Designing a minibinder against the transcriptional regulator YhcF

The target is YhcF, a DNA-binding transcriptional regulator of the GntR family from Bacillota.

Target sequence: MIKDIPIYLQISRYIENEILQGHLKAEDQVPSMNDFSRIMQVNPATAGKGLNALVDQGILFKKRGLGMFVSEEALAIIRQERKKRFMHTLLPEFILEAQQLDISMTELEQMIKEEYHAKND

Starting binder sequence: NATEGMTPEERREALDRAVAIAREFYAAKQRGEPITDEAVEEQAAGLVPYARKRFLILIRFIRAQ

The two are predicted to dock like this:
């Protein structure tokens, strides 16, 4: 659940998820730091930290006087970063847990196939 | 065009209204009241198209809290 992480990360993750799900597309304007601050009653600088991190990564860009917008490269950048996290964090943790539970490689392969194909039916 | 025929001030005011309504949903959620699809759609229909997208994005954020 995202509410257990710092507010600025909650905002960053939320914007990324909206882009991944297609609710925000290239050139769309995202909610401002003041919008998030007003809704959550937090310091605008805290909300701004989350949005500015996305600008620094090239996921968002600023238009002077108008706000922040989704870049053409946003989806590709987010997918690349999420794939890196998958490979360097999620996969190792998954494998360690499987080994601790004595799940064989053969069983693990079958479990992965079934879950992956369930998403393709 | 979502901004067609709107001045910068009109766009700002429309977004401020959307945020104010979204804040009311947040406050209601904090009191334990459910956010119903019917209530969200009713409020969204009352917003100019330019602000409606911003409102729905904020509602999804609020529901995730």
């Amino acid at each position: 659940m995202i509410k257990d992480i710092p507010i600025y990360l909650q905002i960053s993750r939320y914007i990324e998820n909206e882009i991944l799900q297609g609710h925000l597309k290239a050139e769309d304007q995202v909610p401002s730091m003041n919008d998030f601050s007003r809704i959550m009653q937090v310091n605008p600088a805290t909300a701004g930290k989350g949005l500015n991190a996305l600008v620094d990564q090239g996921i968002l860009f600023k238009k002077r006087g108008l706000g922040m917008f989704v870049s053409e490269e946003a989806l590709a950048i987010i997918r690349q970063e999420r794939k890196k996290r998958f490979m360097h964090t999620l996969l190792p943790e998954f494998i360690l847990e499987a080994q601790q539970l004595d799940i064989s490689m053969t069983e693990l392969e079958q479990m992965i196939k079934e879950e992956y194909h369930a998403k393709n039916d | 065009n979502a901004t067609e025929g709107m001045t910068p001030e009109e766009r700002r005011e429309a977004l401020d209204r959307a945020v104010a309504i979204a804040r009311e949903f947040y406050a209601a959620k904090q009191r334990g009241e459910p956010i119903t699809d019917e209530a969200v759609e009713e409020q969204a229909a009352g917003l100019v198209p330019y602000a409606r997208k911003r409102f729905l994005i904020l509602i999804r954020f609020i529901r995730a809290q």

All structures and binding effects here are computed predictions, not measurements.

The variant with Pro8 to Ile and Ala64 to Leu is predicted to gain affinity over the starting binder. Position 8, in binder helix 1, makes no lasting target contact before or after. In helix 3, Ala64 has no steady partner, whereas the longer Leu64 rests against target Tyr14. That hydrophobic contact is a plausible source of the gain, although the mutations are not tested separately. Both are kept, and this variant becomes the reference, the best design so far, on which further mutations are made.

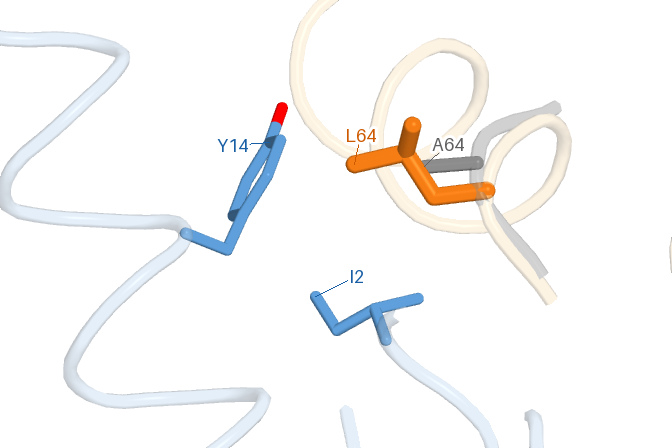
Binder Ala64 to Leu beside target Ile2 and Tyr14, with the old side chain in gray, the new one in orange and target residues in blue. Throughout, dashed lines are the polar contacts of just the one model drawn; some don't hold up in repeat predictions, and the text doesn't count them.

With Ala20 to Glu installed in helix 1, the binder is predicted to be about equivalent to the reference. Ala20 only grazes target Arg38, while Glu20 forms a salt bridge with it. Meanwhile, binder Arg23 stops packing against target Gln41. The changes may cancel, or the ion pair may be worth little in competition with water. The reference stays as it is.

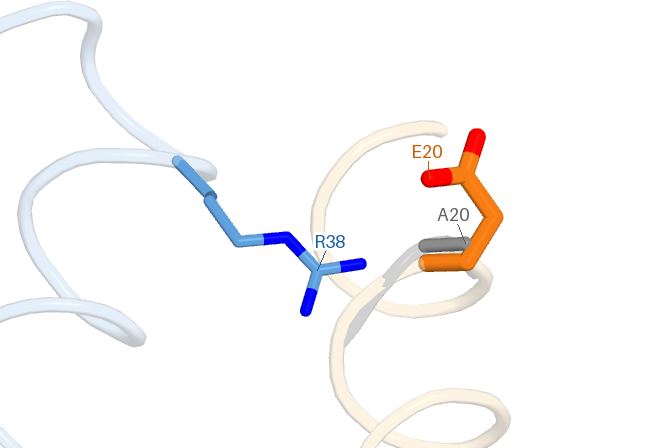
Binder Ala20 to Glu beside target Arg38.

The binder with Tyr26 to Phe and Phe61 to Val falls far below the reference in predicted binding. No reliable bound arrangement emerges, so only the old contacts can guide us. Tyr26, in helix 1, lies against target Ile39 and Met40. Phe61, in helix 3, fits among target Ile11, Tyr14, Phe36 and Met40. Valine is probably too small to fill that hydrophobic site, but losing the Tyr26 hydroxyl may also contribute. Neither mutation is kept.

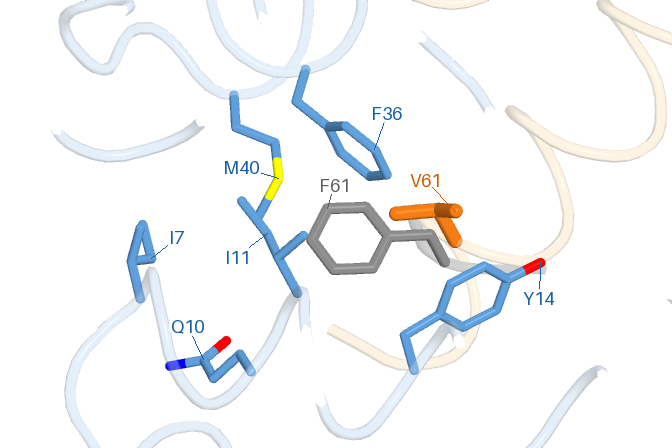
Binder Phe61 to Val among target Ile7, Gln10, Ile11, Tyr14, Phe36 and Met40.

Arg60 to Phe, in helix 3, seems to hurt predicted binding severely and is discarded. Arg60 lies along target Tyr14, Glu18 and His23, forming a salt bridge with Glu18 and a hydrogen bond to His23. With Phe60, the binder cannot be placed on the target with confidence. A phenyl ring offers bulk but no charge or hydrogen bond donor, which suggests that this site depends on arginine's polar end.

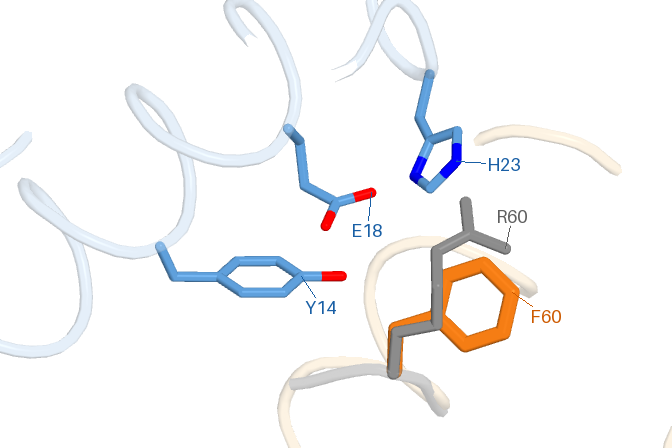
Binder Arg60 to Phe beside target Tyr14, Glu18 and His23.

For Lys53 to His, also in helix 3, the computed verdict is that it makes little difference. Lys53 forms a salt bridge with target Asp28, while His53 instead hydrogen bonds to the backbone of target His23. One polar contact with the target's loops appears to substitute for another. The reference retains Lys53.

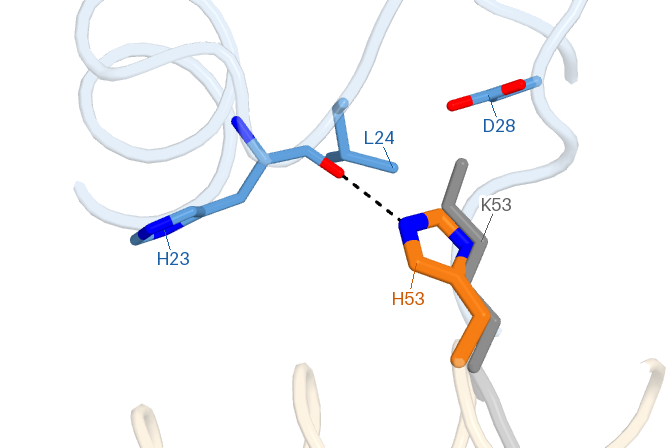
Binder Lys53 to His near target His23, Leu24 and Asp28.

The variant with Arg23 to Pro, Ile57 to Val and Arg60 to Tyr is predicted to lose a great deal of affinity. In the reference, Arg23 hydrogen bonds to target Gln41 and the backbone of Arg38, Ile57 sits against target Tyr14, Leu24 and Pro31, and Arg60 pairs with target Glu18. The variant yields no trustworthy complex. Proline may disrupt helix 1, valine offers less packing surface, and tyrosine cannot form the salt bridge, but the blame cannot be apportioned. All are dropped.

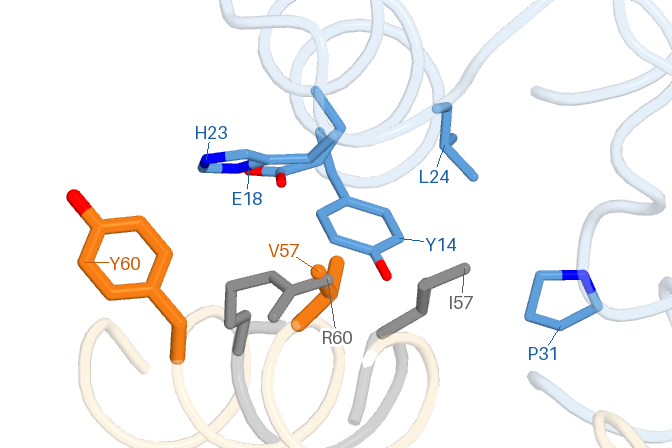
Binder Ile57 to Val and Arg60 to Tyr near target Tyr14, Glu18, His23, Leu24 and Pro31.

With Arg23 to Asn installed, the design is expected to be an inferior binder. Asn23 still touches target Ile39, but gives up the contact with Gln41 and the hydrogen bond to the Arg38 backbone. Asparagine can donate hydrogen bonds, so its shorter reach is a likely problem. Arg23 stays.

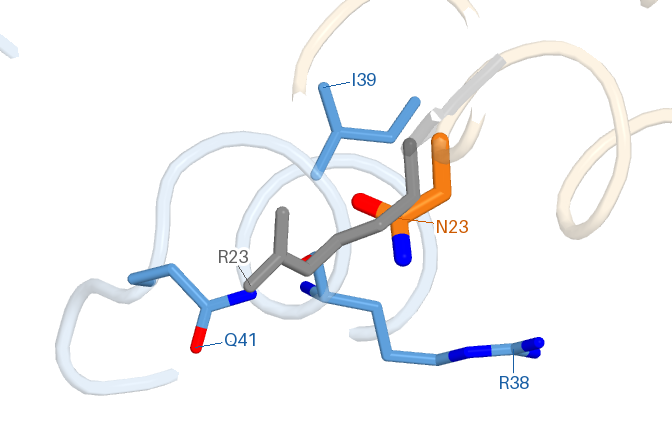
Binder Arg23 to Asn beside target Arg38, Ile39 and Gln41.

The binder with Ala20 to Asp and Leu64 to Met roughly matches the reference in predicted binding. Asp20 forms a salt bridge with target Arg38, and Met64 reaches target Ile2 while staying against Tyr14. As with Glu20, binder Arg23 loses its packing against target Gln41. New contacts do not necessarily bring a net benefit, and neither mutation is adopted.

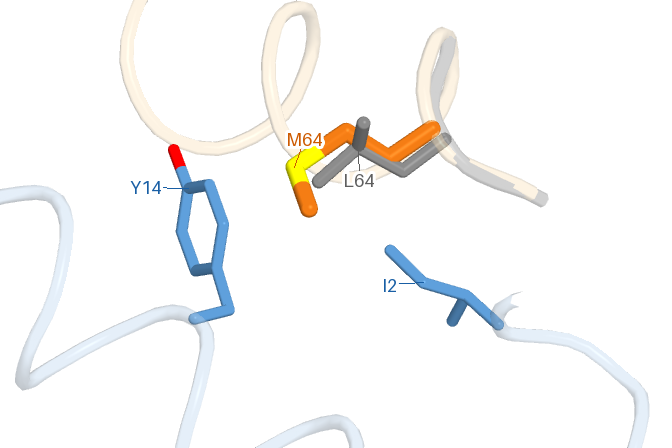
Binder Leu64 to Met beside target Ile2 and Tyr14.

Together, Leu58 to Phe, Phe61 to Gly and Gln65 to Asp seem to damage predicted binding badly. In the reference, Leu58 of helix 3 touches target Pro31 and Ile39, Phe61 fills the neighboring hydrophobic site, and the terminal Gln65 hydrogen bonds to target Gln10. The variant's placement is too uncertain to assign new contacts. Glycine removes the ring and tends to destabilize helices, while Phe58 may crowd its neighbors, though no cause is isolated. The reference is unchanged.

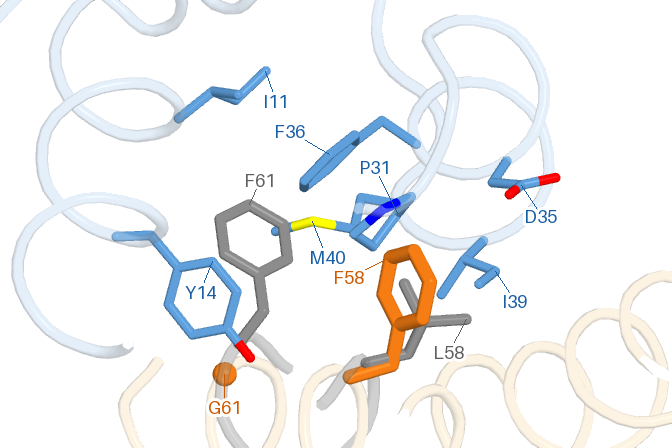
Binder Leu58 to Phe and Phe61 to Gly among target Ile11, Tyr14, Pro31, Asp35, Phe36, Ile39 and Met40.

Tyr26 to Ile is computed to be detrimental and is not kept. Tyrosine spans target Ile39 and Met40, whereas isoleucine reaches only Ile39. Nearby, binder Arg23 comes to lie against target Arg38, but loses its hydrogen bond to that residue's backbone and its contact with Ile39. The ring may therefore both cover Met40 and help seat this end of helix 1.

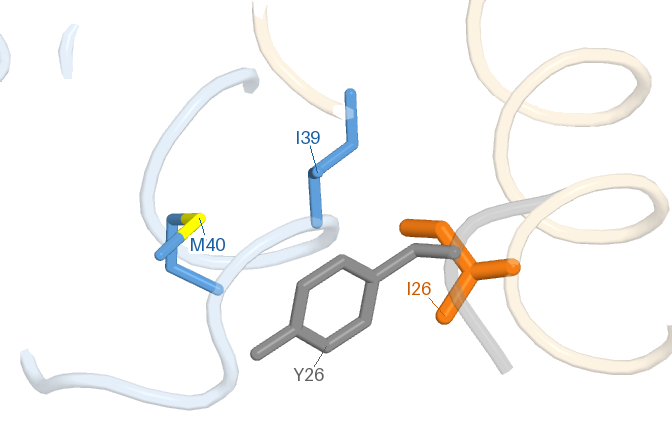
Binder Tyr26 to Ile beside target Ile39 and Met40.

The Arg54 to Met variant is predicted to gain affinity by a large margin. Arg54, in helix 3, hydrogen bonds to target Gln29, touches Pro31 and forms a salt bridge with Asp35. Met54 gives up the polar interactions and lies along target Gln29, Val30 and Pro31. Helix 1 also gains contacts: binder Ile8 meets target Leu66, and binder Arg12 takes over the pairing with Asp35, despite approaching the positive target Arg38. A flexible nonpolar side chain probably suits this target loop better while freeing Asp35 for another partner. This variant becomes the reference.

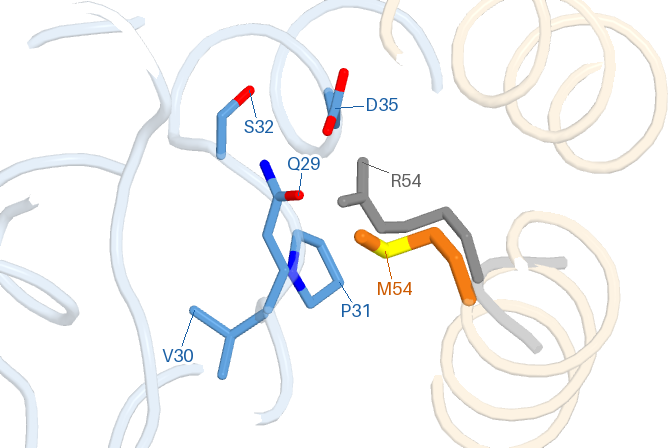
Binder Arg54 to Met beside target Gln29, Val30, Pro31, Ser32 and Asp35.

With Met54 to Ile installed, the binder is predicted to be inferior to this new reference. Ile54 touches the same target residues, Gln29, Val30 and Pro31, and binder Leu58 even gains contact with target Phe36. The contacts do not explain the loss. Branched isoleucine may simply follow the loop less closely than methionine, which is retained.

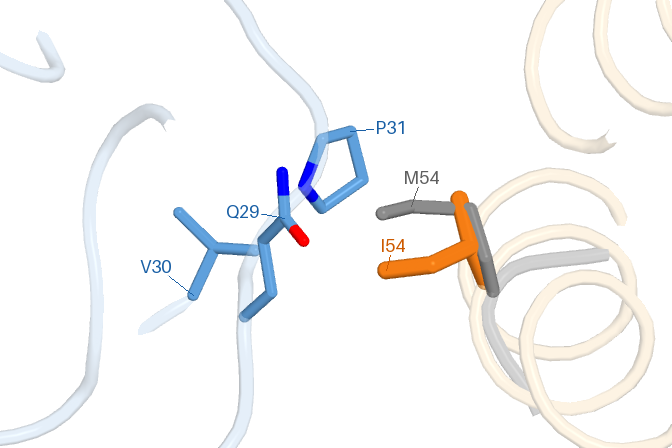
Binder Met54 to Ile beside target Gln29, Val30 and Pro31.

The binder with Arg12 to Lys is predicted to underperform the reference. Lys12 keeps the positive charge but holds no steady target contact, so the salt bridge with target Asp35 disappears along with the close approach to Arg38. The attraction apparently outweighs that repulsion, and arginine's longer reach and broad guanidinium group may be needed to make it. Arg12 stays.

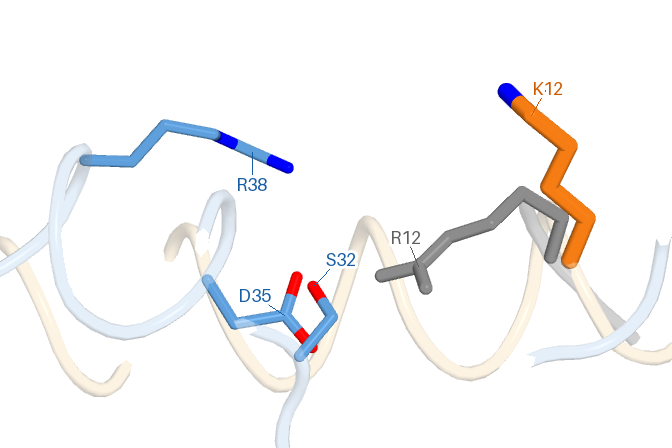
Binder Arg12 to Lys near target Ser32, Asp35 and Arg38.

The combination of Ala39 to Asp, Tyr50 to Ile and Leu56 to Tyr seems to help predicted binding. Binder positions 39, in helix 2, and 56, in helix 3, have no lasting target contact in either form. Tyr50, in helix 3, hydrogen bonds to target Gln29. Ile50 has no steady partner, and binder Arg11 now bonds to Gln29 instead. This exchange does not clearly explain the gain, and no single mutation can be credited. All three are carried forward in the new reference.

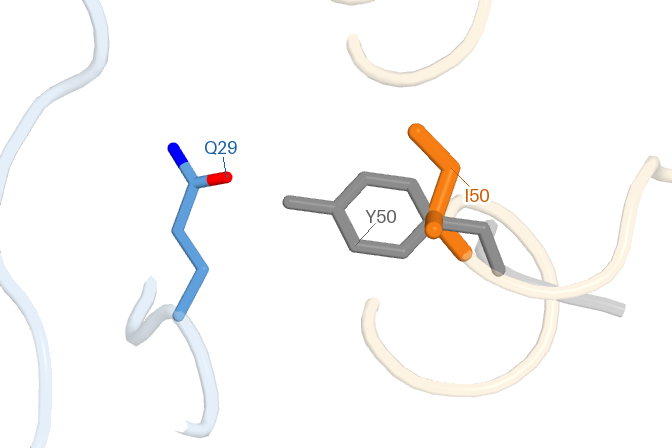
Binder Tyr50 to Ile near target Gln29.

The variant with Asp16 to Glu, Arg60 to Gln and Phe61 to Tyr suffers a large predicted loss of affinity. In helix 1, Glu16 keeps the salt bridge with target Arg38 and avoids the like charge of Asp35, although binder Val19 loses contact with Arg38. Gln60 still touches target Tyr14 but loses Glu18 and His23, while binder Ile57 gains contact with Glu18. Tyr61 keeps most of phenylalanine's contacts but loses target Ile11. Both the missing charge at 60 and a hydroxyl in the hydrophobic site at 61 could be costly. The variant is set aside.

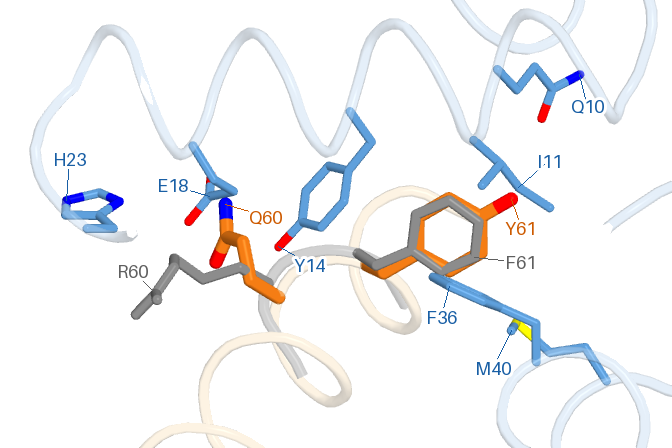
Binder Phe61 to Tyr and Arg60 to Gln among target Gln10, Ile11, Tyr14, Glu18, His23, Phe36 and Met40.

With Asp16 to Glu and Arg60 to Asn installed, the design is expected to bind less well than the reference. Asn60 touches only target Tyr14, losing the bonds to Glu18 and His23. This time Glu16 merely brushes target Arg38, binder Arg12 loses its salt bridge with target Asp35, and binder Val19 again parts from Arg38. Either mutation could be responsible, and neither is kept.

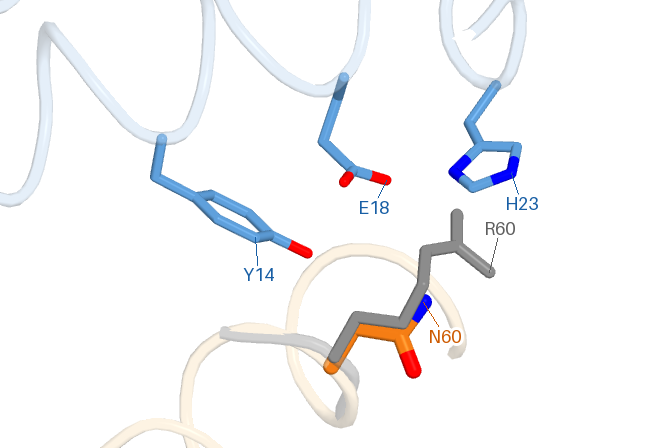
Binder Arg60 to Asn beside target Tyr14, Glu18 and His23.

The best design overall carries Pro8 to Ile, Ala39 to Asp, Tyr50 to Ile, Arg54 to Met, Leu56 to Tyr and Ala64 to Leu. It is predicted to bind far better than the starting binder, and its interface is modelled with confidence.

Final binder sequence: NATEGMTIEERREALDRAVAIAREFYAAKQRGEPITDEDVEEQAAGLVPIARKMFYILIRFIRLQ

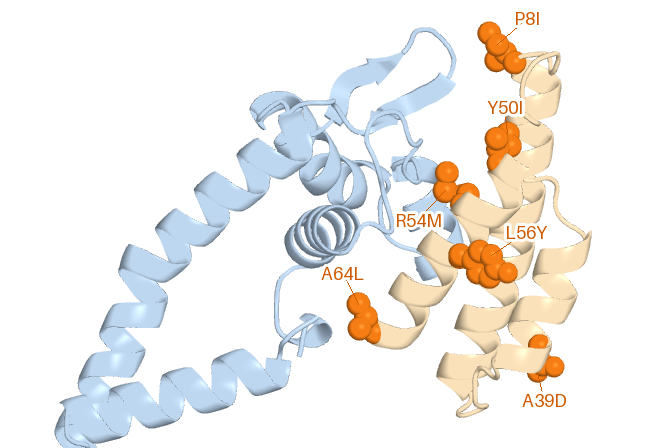
The whole final complex, with the target in pale blue, the binder in pale orange and side chains that differ from the start as orange spheres.

For this target, the predictions favor a hydrophobic face formed by binder helices 1 and 3. Binder Phe61 fits among target Ile11, Tyr14, Phe36 and Met40, and binder Tyr26 spans target Ile39 and Met40. Binder Val19, Ala22, Leu58 and Ile62 surround target Ile39, while binder Ile57 covers target Leu24 and Pro31. Position 54 does best with flexible, nonpolar methionine along the target loop from Gln29 to Pro31, and position 64 appears to accept leucine or methionine against target Tyr14.

Around this face, the predictions favor arginine at binder position 60 for target Glu18 and His23, at 23 for the target Arg38 backbone, and at 12 for target Asp35. An acid at 20 or histidine at 53 offers no evident benefit. The predictions argue against shortening those arginines, putting an aromatic ring at 60, or using isoleucine at 26 or 54. They also counsel keeping Phe61, since every variant that replaces it fares far worse, though always in company with other mutations.